Scientist: An aspartate on one strand of the target has a binder arginine, serine, isoleucine and leucine gathered around it. The target is a class I SAM-dependent methyltransferase from Campylobacter, possibly just one domain, and the binder is a 90-residue helical miniprotein.

Target: MDKKERLNHLGADENGDLKWHKASSPSQKFNFADIPHNKITSLNGLNILVPFYTNTSVVNMIIDALSFEHYDSIVELGCGYGQNLFKIFYNGGGVDLKYFGGEFTKSGVEMARKLANIEPNMKAEFFHFNHLKPKFDKKFDFGERVLIFTCHTIEQVREIPDNWFKVVANIAPFVRCIHAEPFGFQIASLGEASQKHKEYFIKNGWNLNFAKTLKKAGENGDIIIEDALLEYSCGTDPFNPTSIAVWRSV

Starting binder: MSREEELLRRIFVNLGLIIMALRAGDMEDAERYFRKAVRAIAELLGISEEEAARIMRELFEKYFNKSGREGLEASREMFERLEEIIRERL

Backbone model:
Amino acid sequence: MDKKERLNHLGADENGDLKWHKASSPSQKFNFADIPHNKITSLNGLNILVPFYTNTSVVNMIIDALSFEHYDSIVELGCGYGQNLFKIFYNGGGVDLKYFGGEFTKSGVEMARKLANIEPNMKAEFFHFNHLKPKFDKKFDFGERVLIFTCHTIEQVREIPDNWFKVVANIAPFVRCIHAEPFGFQIASLGEASQKHKEYFIKNGWNLNFAKTLKKAGENGDIIIEDALLEYSCGTDPFNPTSIAVWRSV
Amino acid sequence: MSREEELLRRIFVNLGLIIMALRAGDMEDAERYFRKAVRAIAELLGISEEEAARIMRELFEKYFNKSGREGLEASREMFERLEEIIRERL
């Protein structure tokens, strides 16, 4: 039985068609946010180097987060068929963790449930979730400590509501959330590529308010922002680079 | 909420905002948030703002110099270390 190698680099094949390739060297994992342009700056008299981040996959980032702290459950908001949750389960999430997926479409929820039923060792639950109107059914027991993530689904809605972070932060006594979303152009200093990214989002009516809403939630004390990595990866689309934001409940 | 709890929340909220502002290259906001955190630390611990600023500068010097996956780990360590420093002195 042939094993399909993990594909982690988007590039043109010999016919000029864009395809996933196996990364063959660090330079071929190159993406928009992986260009080294460290800046020396001054913060209250301290000269510091502000480094930019290197490429890593969302699934690997989640597995790392699961290894650093205990969580009772993991929740993906905007999970589609549950592909990321299944990858996490098979690549280190394990059988003791509870897996939750929120999805907007009925067909997505139904398919995710069917796929999860094939794996009896995965404690999985799928439910309807709308980024425009975030809410959670009280019947779900997320436990005391919850890791939440989004992956390129907030991008699909023009605006999230101001209370998105507060609602999500309150589903358990402790919440940490990792966003893998293409929001870097909203707050990064704009070179040509970032300006093109902004124009592309405006043209398509995609999300323009994630970074502003995140910052406001931090300033209001609804969440504690822990870090942000701007435009760190191209993922599957070299013209839609992914940024990372990490926050926790207060 | 007690004054102590309010100051603790203010300290860690502003720590996160400093980090985000630095990543974005927004030095005006980074300095503003830094001053807010310093004032809150100074009040909470009963120390001078200069001493609180030194604590914060040492924290950034030690931890805020890494990138990628190591950078996310370093950010978490910054929060843990500052929490330790504060708890030891209360």
């Amino acid at each position: 039985m042939d094993k399909k190698e993990r594909l982690n680099h988007l590039g043109a094949d010999e016919n000029g068609d864009l395809k996933w390739h196996k990364a063959s060297s660090p330079s071929q994992k190159f993406n928009f946010a992986d260009i080294p342009h460290n800046k020396i700056t001054s913060l209250n008299g301290l000269n510091i180097l502000v480094p930019f981040y290197t490429n890593t996959s969302v699934v690997n980032m989640i597995i790392d987060a699961l290894s650093f702290e205990h969580y009772d459950s993991i929740v993906e908001l905007g999970c589609g068929y549950g592909q990321n949750l299944f990858k996490i389960f098979y690549n280190g999430g394990g059988v003791d963790l509870k897996y939750f997926g929120g999805e907007f479409t009925k067909s997505g929820v139904e398919m995710a449930r069917k796929l999860a039923n094939i794996e009896p060792n995965m404690k999985a639950e799928f439910f309807h979730f709308n980024h425009l109107k975030p809410k959670f059914d009280k019947k779900f027991d997320f436990g005391e400590r919850v890791l939440i993530f989004t992956c390129h689904t907030i991008e699909q809605v023009r605006e999230i509501p101001d209370n998105w972070f507060k609602v999500v932060a309150n589903i358990a006594p402790f919440v940490r959330c990792i966003h893998a979303e293409p929001f870097g152009f909203q707050i990064a200093s704009l070179g040509e590529a970032s300006q093109k990214h902004k124009e592309y989002f405006i043209k398509n009516g995609w999300n323009l308010n994630f970074a502003k809403t995140l910052k406001k939630a931090g300033e209001n004390g609804d969440i504690i922002i822990e870090d942000a990595l701007l435009e760190y990866s191209c993922g599957t689309d070299p013209f839609n680079p992914t940024s990372i934001a990490v926050w926790r409940s207060v | 909420m007690s004054r102590e709890e309010e100051l603790l929340r203010r300290i860690f909220v502003n720590l996160g905002l400093i980090i985000m502002a630095l990543r974005a290259g927004d030095m005006e906001d980074a300095e503003r948030y830094f001053r807010k955190a310093v004032r809150a630390i100074a009040e909470l611990l009963g120390i001078s703002e200069e001493e609180a600023a030194r604590i914060m500068r040492e924290l950034f010097e030690k931890y805020f110099n890494k990138s990628g996956r190591e950078g996310l780990e370093a950010s978490r360590e910054m929060f843990e270390r500052l929490e330790e420093i504060i708890r030891e002195r209360l």

Colleague: That aspartate is the target's Asp227. Every structure and outcome here is a computed prediction, with no affinity measurement behind it.

Scientist: The first mutant combines Arg9→Gln, Ile18→Ala and Phe79→Ile. Arg9 rests on target Val250, Ile18 grazes Leu43, and Phe79 lies against Ile224 and Glu226. Does this hurt binding?

Colleague: Yes, predicted binding falls sharply, and no reliable pose emerges. Shrinking two hydrophobic side chains may cost packing, but the blame can't be assigned. The start remains the working design.

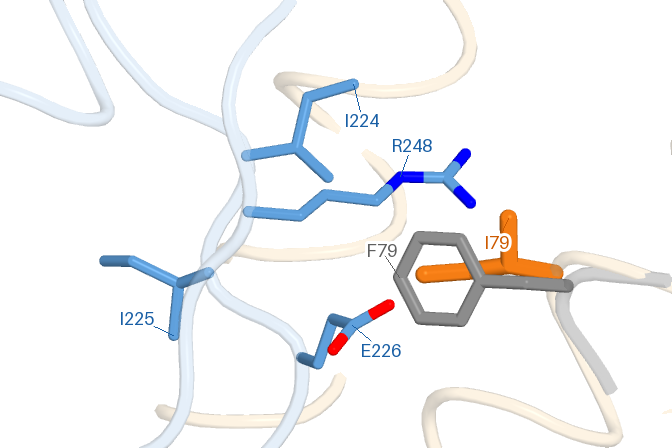
Binder Phe79→Ile overlaid on the earlier pose near target Ile224 and Glu226, with old side chains gray, new ones orange and target residues blue. These views use one predicted model apiece and draw its polar contacts as dashes; only those that persist from model to model count as bonds in the text.

Scientist: Ser75 hydrogen-bonds to target Asp227. Is Ser75→Thr better, worse or equivalent?

Colleague: Equivalent, by prediction, so serine stays. Threonine makes the same hydrogen bond, which suggests the hydroxyl matters and an extra methyl is tolerated.

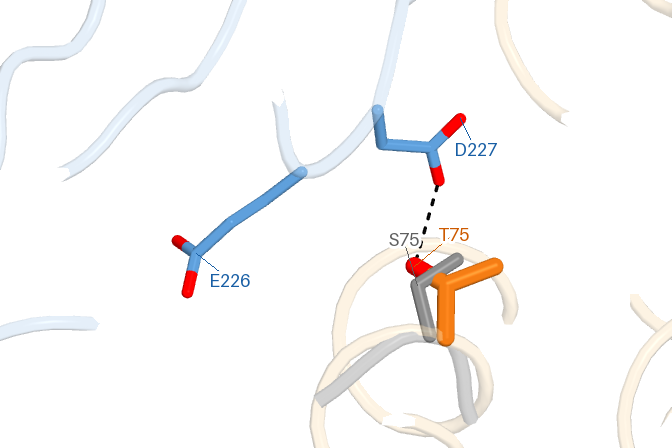
Binder Ser75→Thr beside target Glu226 and Asp227.

Scientist: Take Arg9→Glu, Ala24→Glu and Ser75→Pro. Arg9 and Ser75 touch target Val250 and Asp227, while Ala24 brushes Ile187 and Leu230. How does this mutant compare?

Colleague: It is predicted to bind far more weakly, with no dependable pose. Proline removes the hydroxyl and can disrupt a helix, and Glu24 brings charge toward hydrophobic residues. Any of the mutations could be responsible.

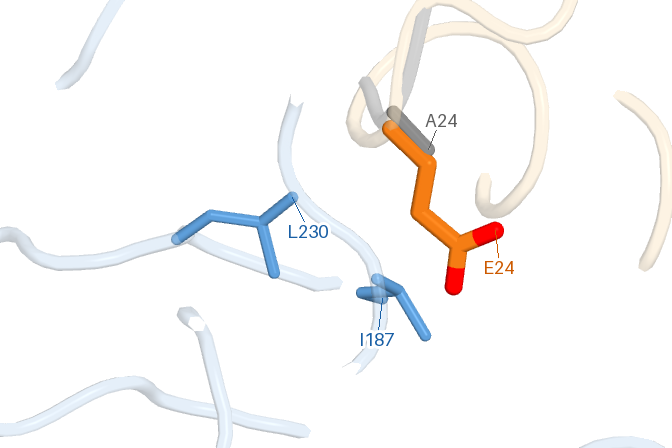
Binder Ala24→Glu overlaid on the earlier pose near target Ile187 and Leu230.

Scientist: Arg9→Pro, Asp29→Arg and Leu72→Gly: good idea or bad? Besides Arg9's contact with target Val250, Asp29 forms a salt bridge with Lys215, and Leu72 sits against Met61, Asp227 and Leu229.

Colleague: Bad idea; predicted binding collapses and the placement is uncertain. Proline and glycine both destabilize helices, and Arg29 would face a positive lysine, so there are several plausible causes.

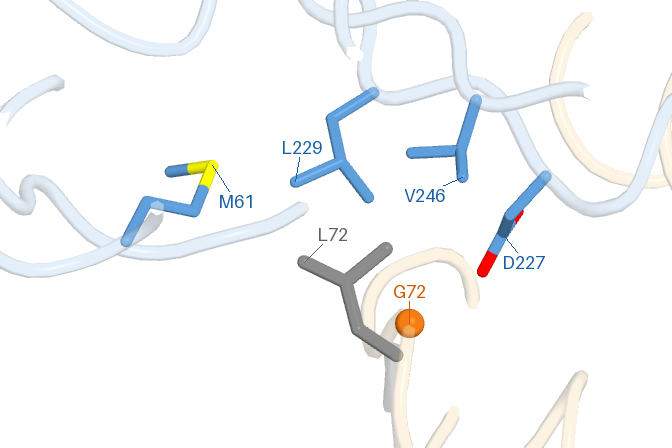
Binder Leu72→Gly overlaid on the earlier pose near target Met61, Asp227 and Leu229.

Scientist: What happens with Met27→Val, Glu31→Asp and Glu80→Arg? Met27 touches target Thr41 and Leu43. Glu31 contacts Leu43 and hydrogen-bonds to Asn44's backbone, and Glu80 sits near Glu69.

Colleague: Predicted binding improves, and this becomes the working design. Val27 and Asp31 only skim the target, and Arg80 has no stable partner. Binder Ile18 now settles on Leu43, while Leu72 leaves Met61. Removing the repulsion with target Glu69 may help, but no mutation is tested alone.

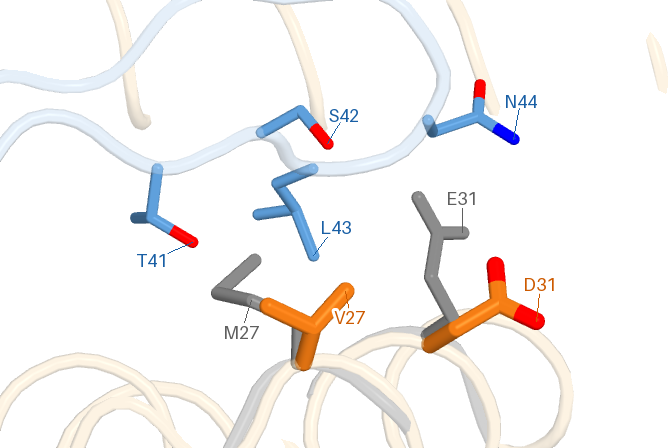
Binder Glu31→Asp and Met27→Val near target Thr41, Ser42, Leu43 and Asn44.

Scientist: Arg9 still rests on target Val250. With Arg9→Tyr alone, would binding suffer?

Colleague: Yes, severely, in the prediction. Tyrosine still touches Val250, and binder Phe60 gains Ile48, so the contacts don't explain the loss. Arginine's charge or flexibility may matter.

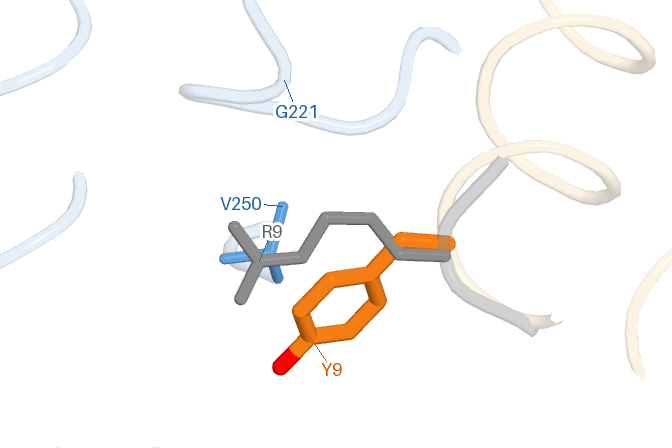
Binder Arg9→Tyr beside target Gly221 and Val250.

Scientist: Leu72 lies against target Asp227 and Leu229. Does Leu72→Glu hurt?

Colleague: Yes, predicted binding is far weaker, with no trustworthy pose. A carboxylate would probably be partly buried next to negative Asp227, where leucine offers uncharged packing.

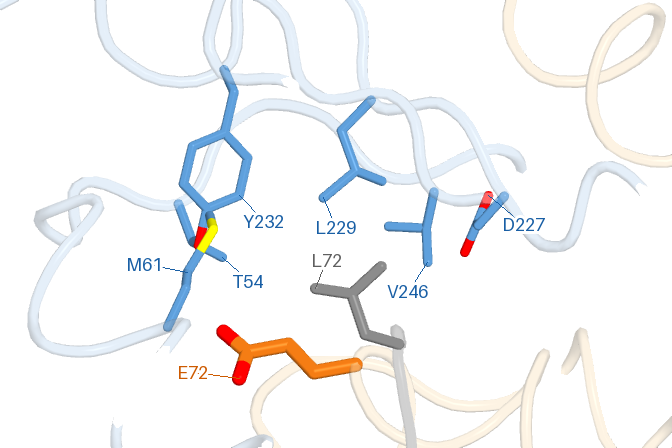
Binder Leu72→Glu overlaid on the earlier pose near target Met61, Asp227 and Leu229.

Scientist: Leu22 contacts target Leu43. How would you rate Leu22→Tyr?

Colleague: A much worse binder by prediction, and its position is unresolved. The larger ring, with its polar tip, may not fit where the two leucines meet.

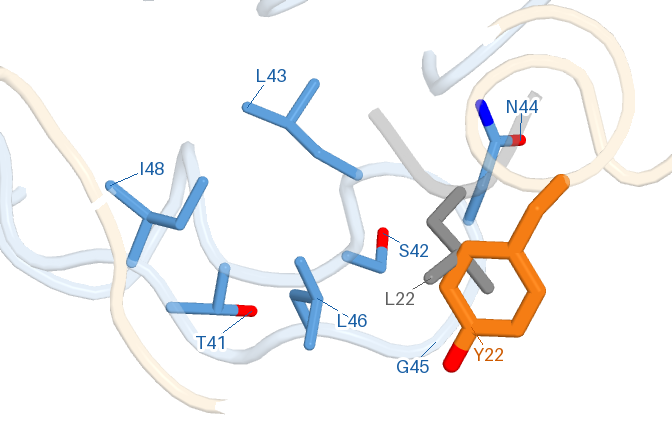
Binder Leu22→Tyr near target Leu43, Leu46 and Ile48.

Scientist: Consider Phe12→Leu, Phe60→Trp and Leu72→Ile. Phe12 grazes target Ile224, Phe60 touches Leu43, and Leu72 meets Asp227 and Leu229. How does that mutant bind?

Colleague: Far more weakly than the working design, the prediction says, with no convincing pose. All three stay hydrophobic, so shape probably matters, though we can't tell where.

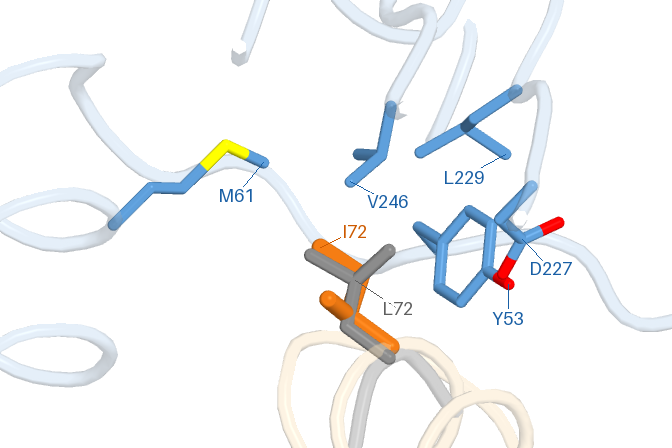
Binder Leu72→Ile near target Met61, Asp227 and Leu229.

Scientist: Arg76 leans on target Phe68, close to the similarly charged Arg176. Is Arg76→Gln a good idea?

Colleague: No, predicted binding drops. Glutamine keeps the Phe68 contact and removes the like-charge pairing, so the contacts offer no clear cause. Perhaps arginine suits the aromatic ring and nearby acidic residues better.

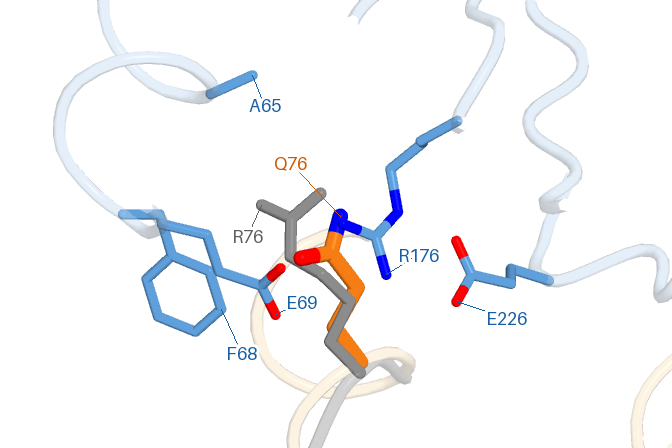
Binder Arg76→Gln among target Phe68, Glu69, Arg176 and Glu226.

Scientist: Glu73 also touches target Phe68. What happens with Glu73→Lys?

Colleague: Predicted binding improves, making this the working design. Lys73 forms a salt bridge with target Asp64. Binder Arg69 gains Met61 and Glu83 pairs with Arg248, though Phe60 loses Leu43. A positive charge likely suits this acidic stretch of the target.

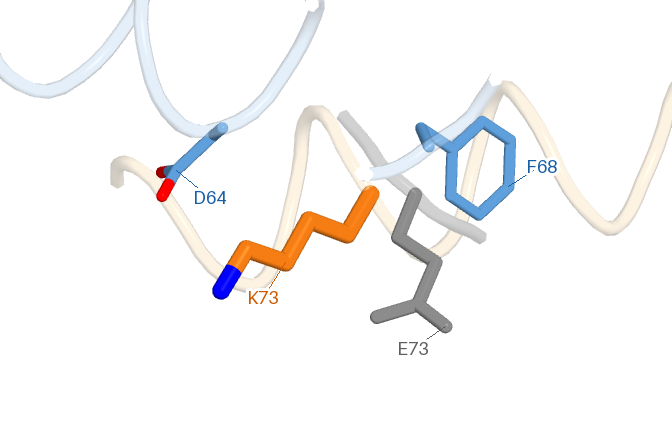
Binder Glu73→Lys beside target Asp64 and Phe68.

Scientist: Met20 nestles against target Ile187, Leu214 and Ile225. Would binding suffer with Met20→Glu?

Colleague: Yes, the predicted loss is large, and no clear pose remains. That patch is hydrophobic, so glutamate would presumably shed water without finding a compensating partner.

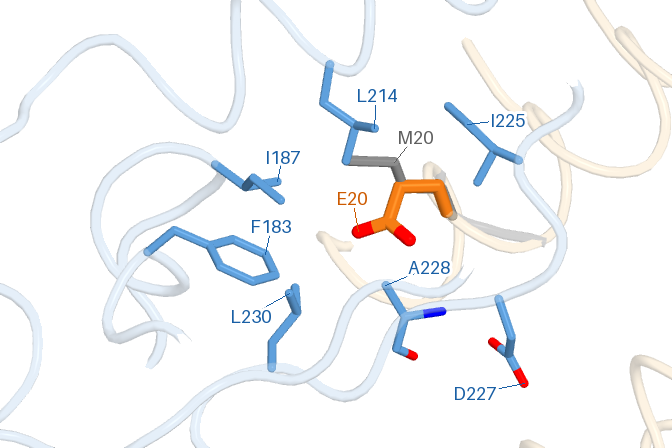
Binder Met20→Glu overlaid on the earlier pose near target Ile187, Leu214 and Ile225.

Scientist: Ile19 and Ser75 both contact target Asp227, and Glu77 touches Phe68. Do Ile19→Ala, Ser75→Pro and Glu77→Met hurt?

Colleague: Yes, predicted binding plunges, leaving no credible pose. Lost packing and hydrogen bonding around Asp227 could explain it. Proline is again suspect, but never appears alone.

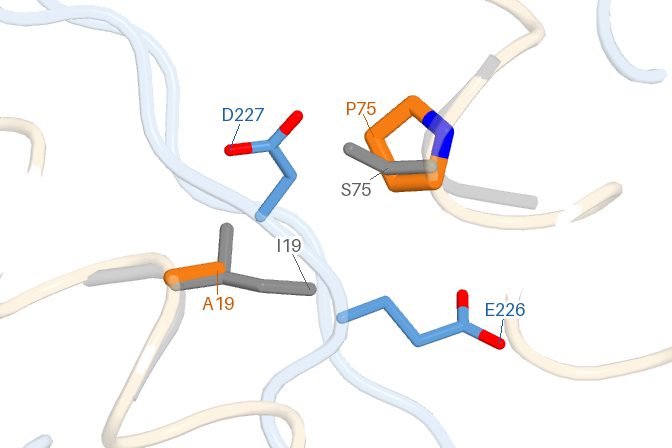
Binder Ser75→Pro and Ile19→Ala overlaid on the earlier pose near target Glu226 and Asp227.

Scientist: Evaluate Arg9→Asn, Leu17→Gly and Glu77→Arg. Arg9 now hydrogen-bonds to target Gly221's backbone as well as touching Val250. Leu17 rests on Glu219, and Glu77 on Phe68.

Colleague: A far worse binder, as modelled. Asn9 keeps Val250 but loses Gly221, Gly17 has no lasting contact, and Arg77 stays on Phe68. Binder Met20 also slips off Leu214. Contacts gained elsewhere apparently don't compensate, and no single mutation can be blamed.

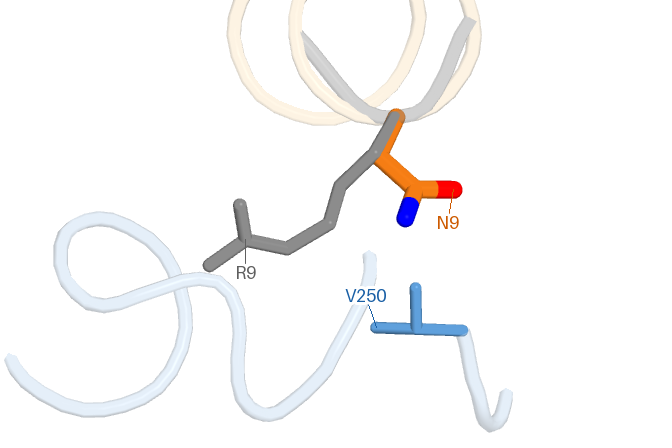
Binder Arg9→Asn near target Val250, with the old binder overlaid on the new pose.

Scientist: Arg69 touches target Met61 and forms a salt bridge with Asp64. How does Arg69→Phe compare?

Colleague: It is predicted to bind more tightly and becomes the working design. The ring lies against target Met61 and Tyr232. Binder Leu17 gains Gly218 and Leu72 gains Ala228, while Lys73 packs less against Asp64. Covering that nonpolar surface seems worth more than the lost salt bridge.

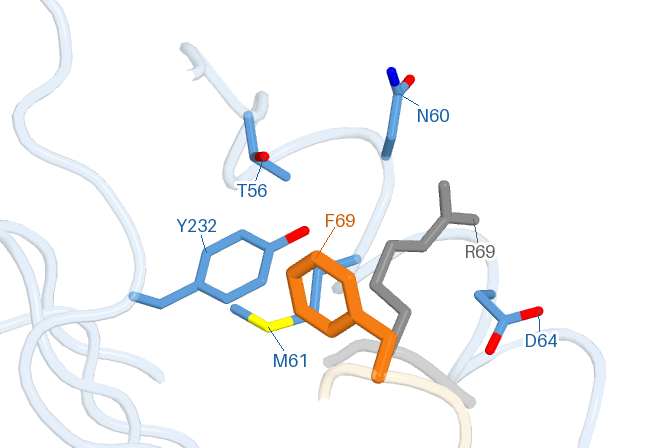
Binder Arg69→Phe among target Met61, Asp64 and Tyr232.

Scientist: Ala53 has no consistent target contact. Is Ala53→Val a good idea or a bad one?

Colleague: Neither, really. Predicted binding holds steady, so alanine stays. Valine just brushes target Leu18, probably too lightly to matter.

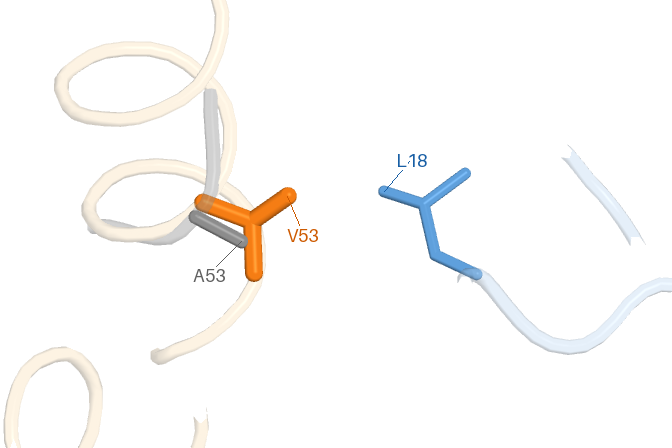
Binder Ala53→Val near target Leu18, with the old binder overlaid on the new pose.

Scientist: Ile11 also lacks a regular partner on the target. What happens with Ile11→Val?

Colleague: Predicted binding is roughly unchanged, and isoleucine stays. Valine makes no steady contact either, which may be why, although binder Glu83 loses its salt bridge with Arg248.

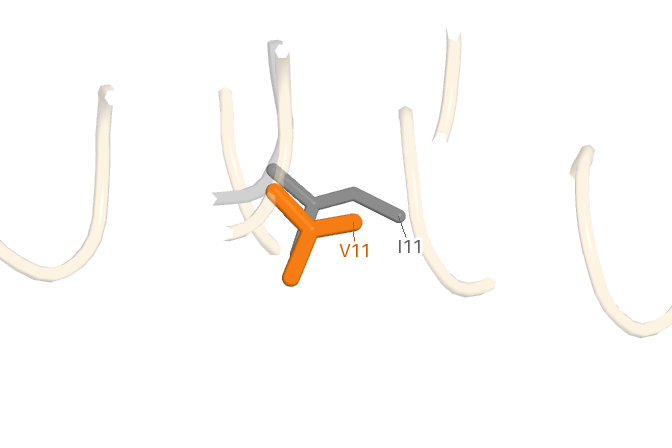
Binder Ile11→Val, with no target residue close enough to be drawn.

Scientist: Which design comes out best overall?

Colleague: The one carrying Met27→Val, Glu31→Asp, Arg69→Phe, Glu73→Lys and Glu80→Arg. It is predicted to bind far better than the start, with a confidently modelled interface.

Final binder: MSREEELLRRIFVNLGLIIMALRAGDVEDADRYFRKAVRAIAELLGISEEEAARIMRELFEKYFNKSGFEGLKASREMFRRLEEIIRERL

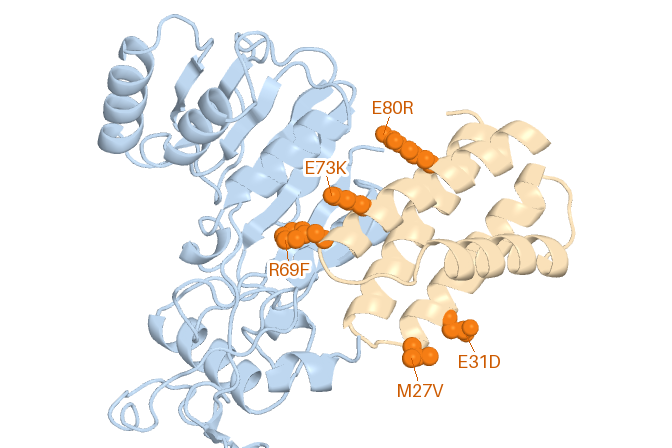
The final complex, with the target pale blue, the binder pale orange and side chains that differ from the start as orange spheres.

Scientist: So what does this target want from a binder?

Colleague: The predictions favor surrounding target Asp227 with binder Arg23's salt bridge, a serine or threonine hydroxyl at 75, and packing from Ile19 and Leu72. They favor hydrophobic side chains at 20, against target Ile225, and at 12 and 79, against Ile224, plus an aromatic ring at 69 for Met61 and Tyr232. Binder Asp29 and Tyr33 supply polar partners for target Lys215 and Glu219.

They also prefer arginine at binder positions 9 and 76, and lysine over glutamate at 73, although its salt bridge doesn't persist in the final model. They argue against glutamate at 20 or 72, tyrosine at 9 or 22 and, less certainly because those mutations come in groups, proline or glycine within the contacting helices.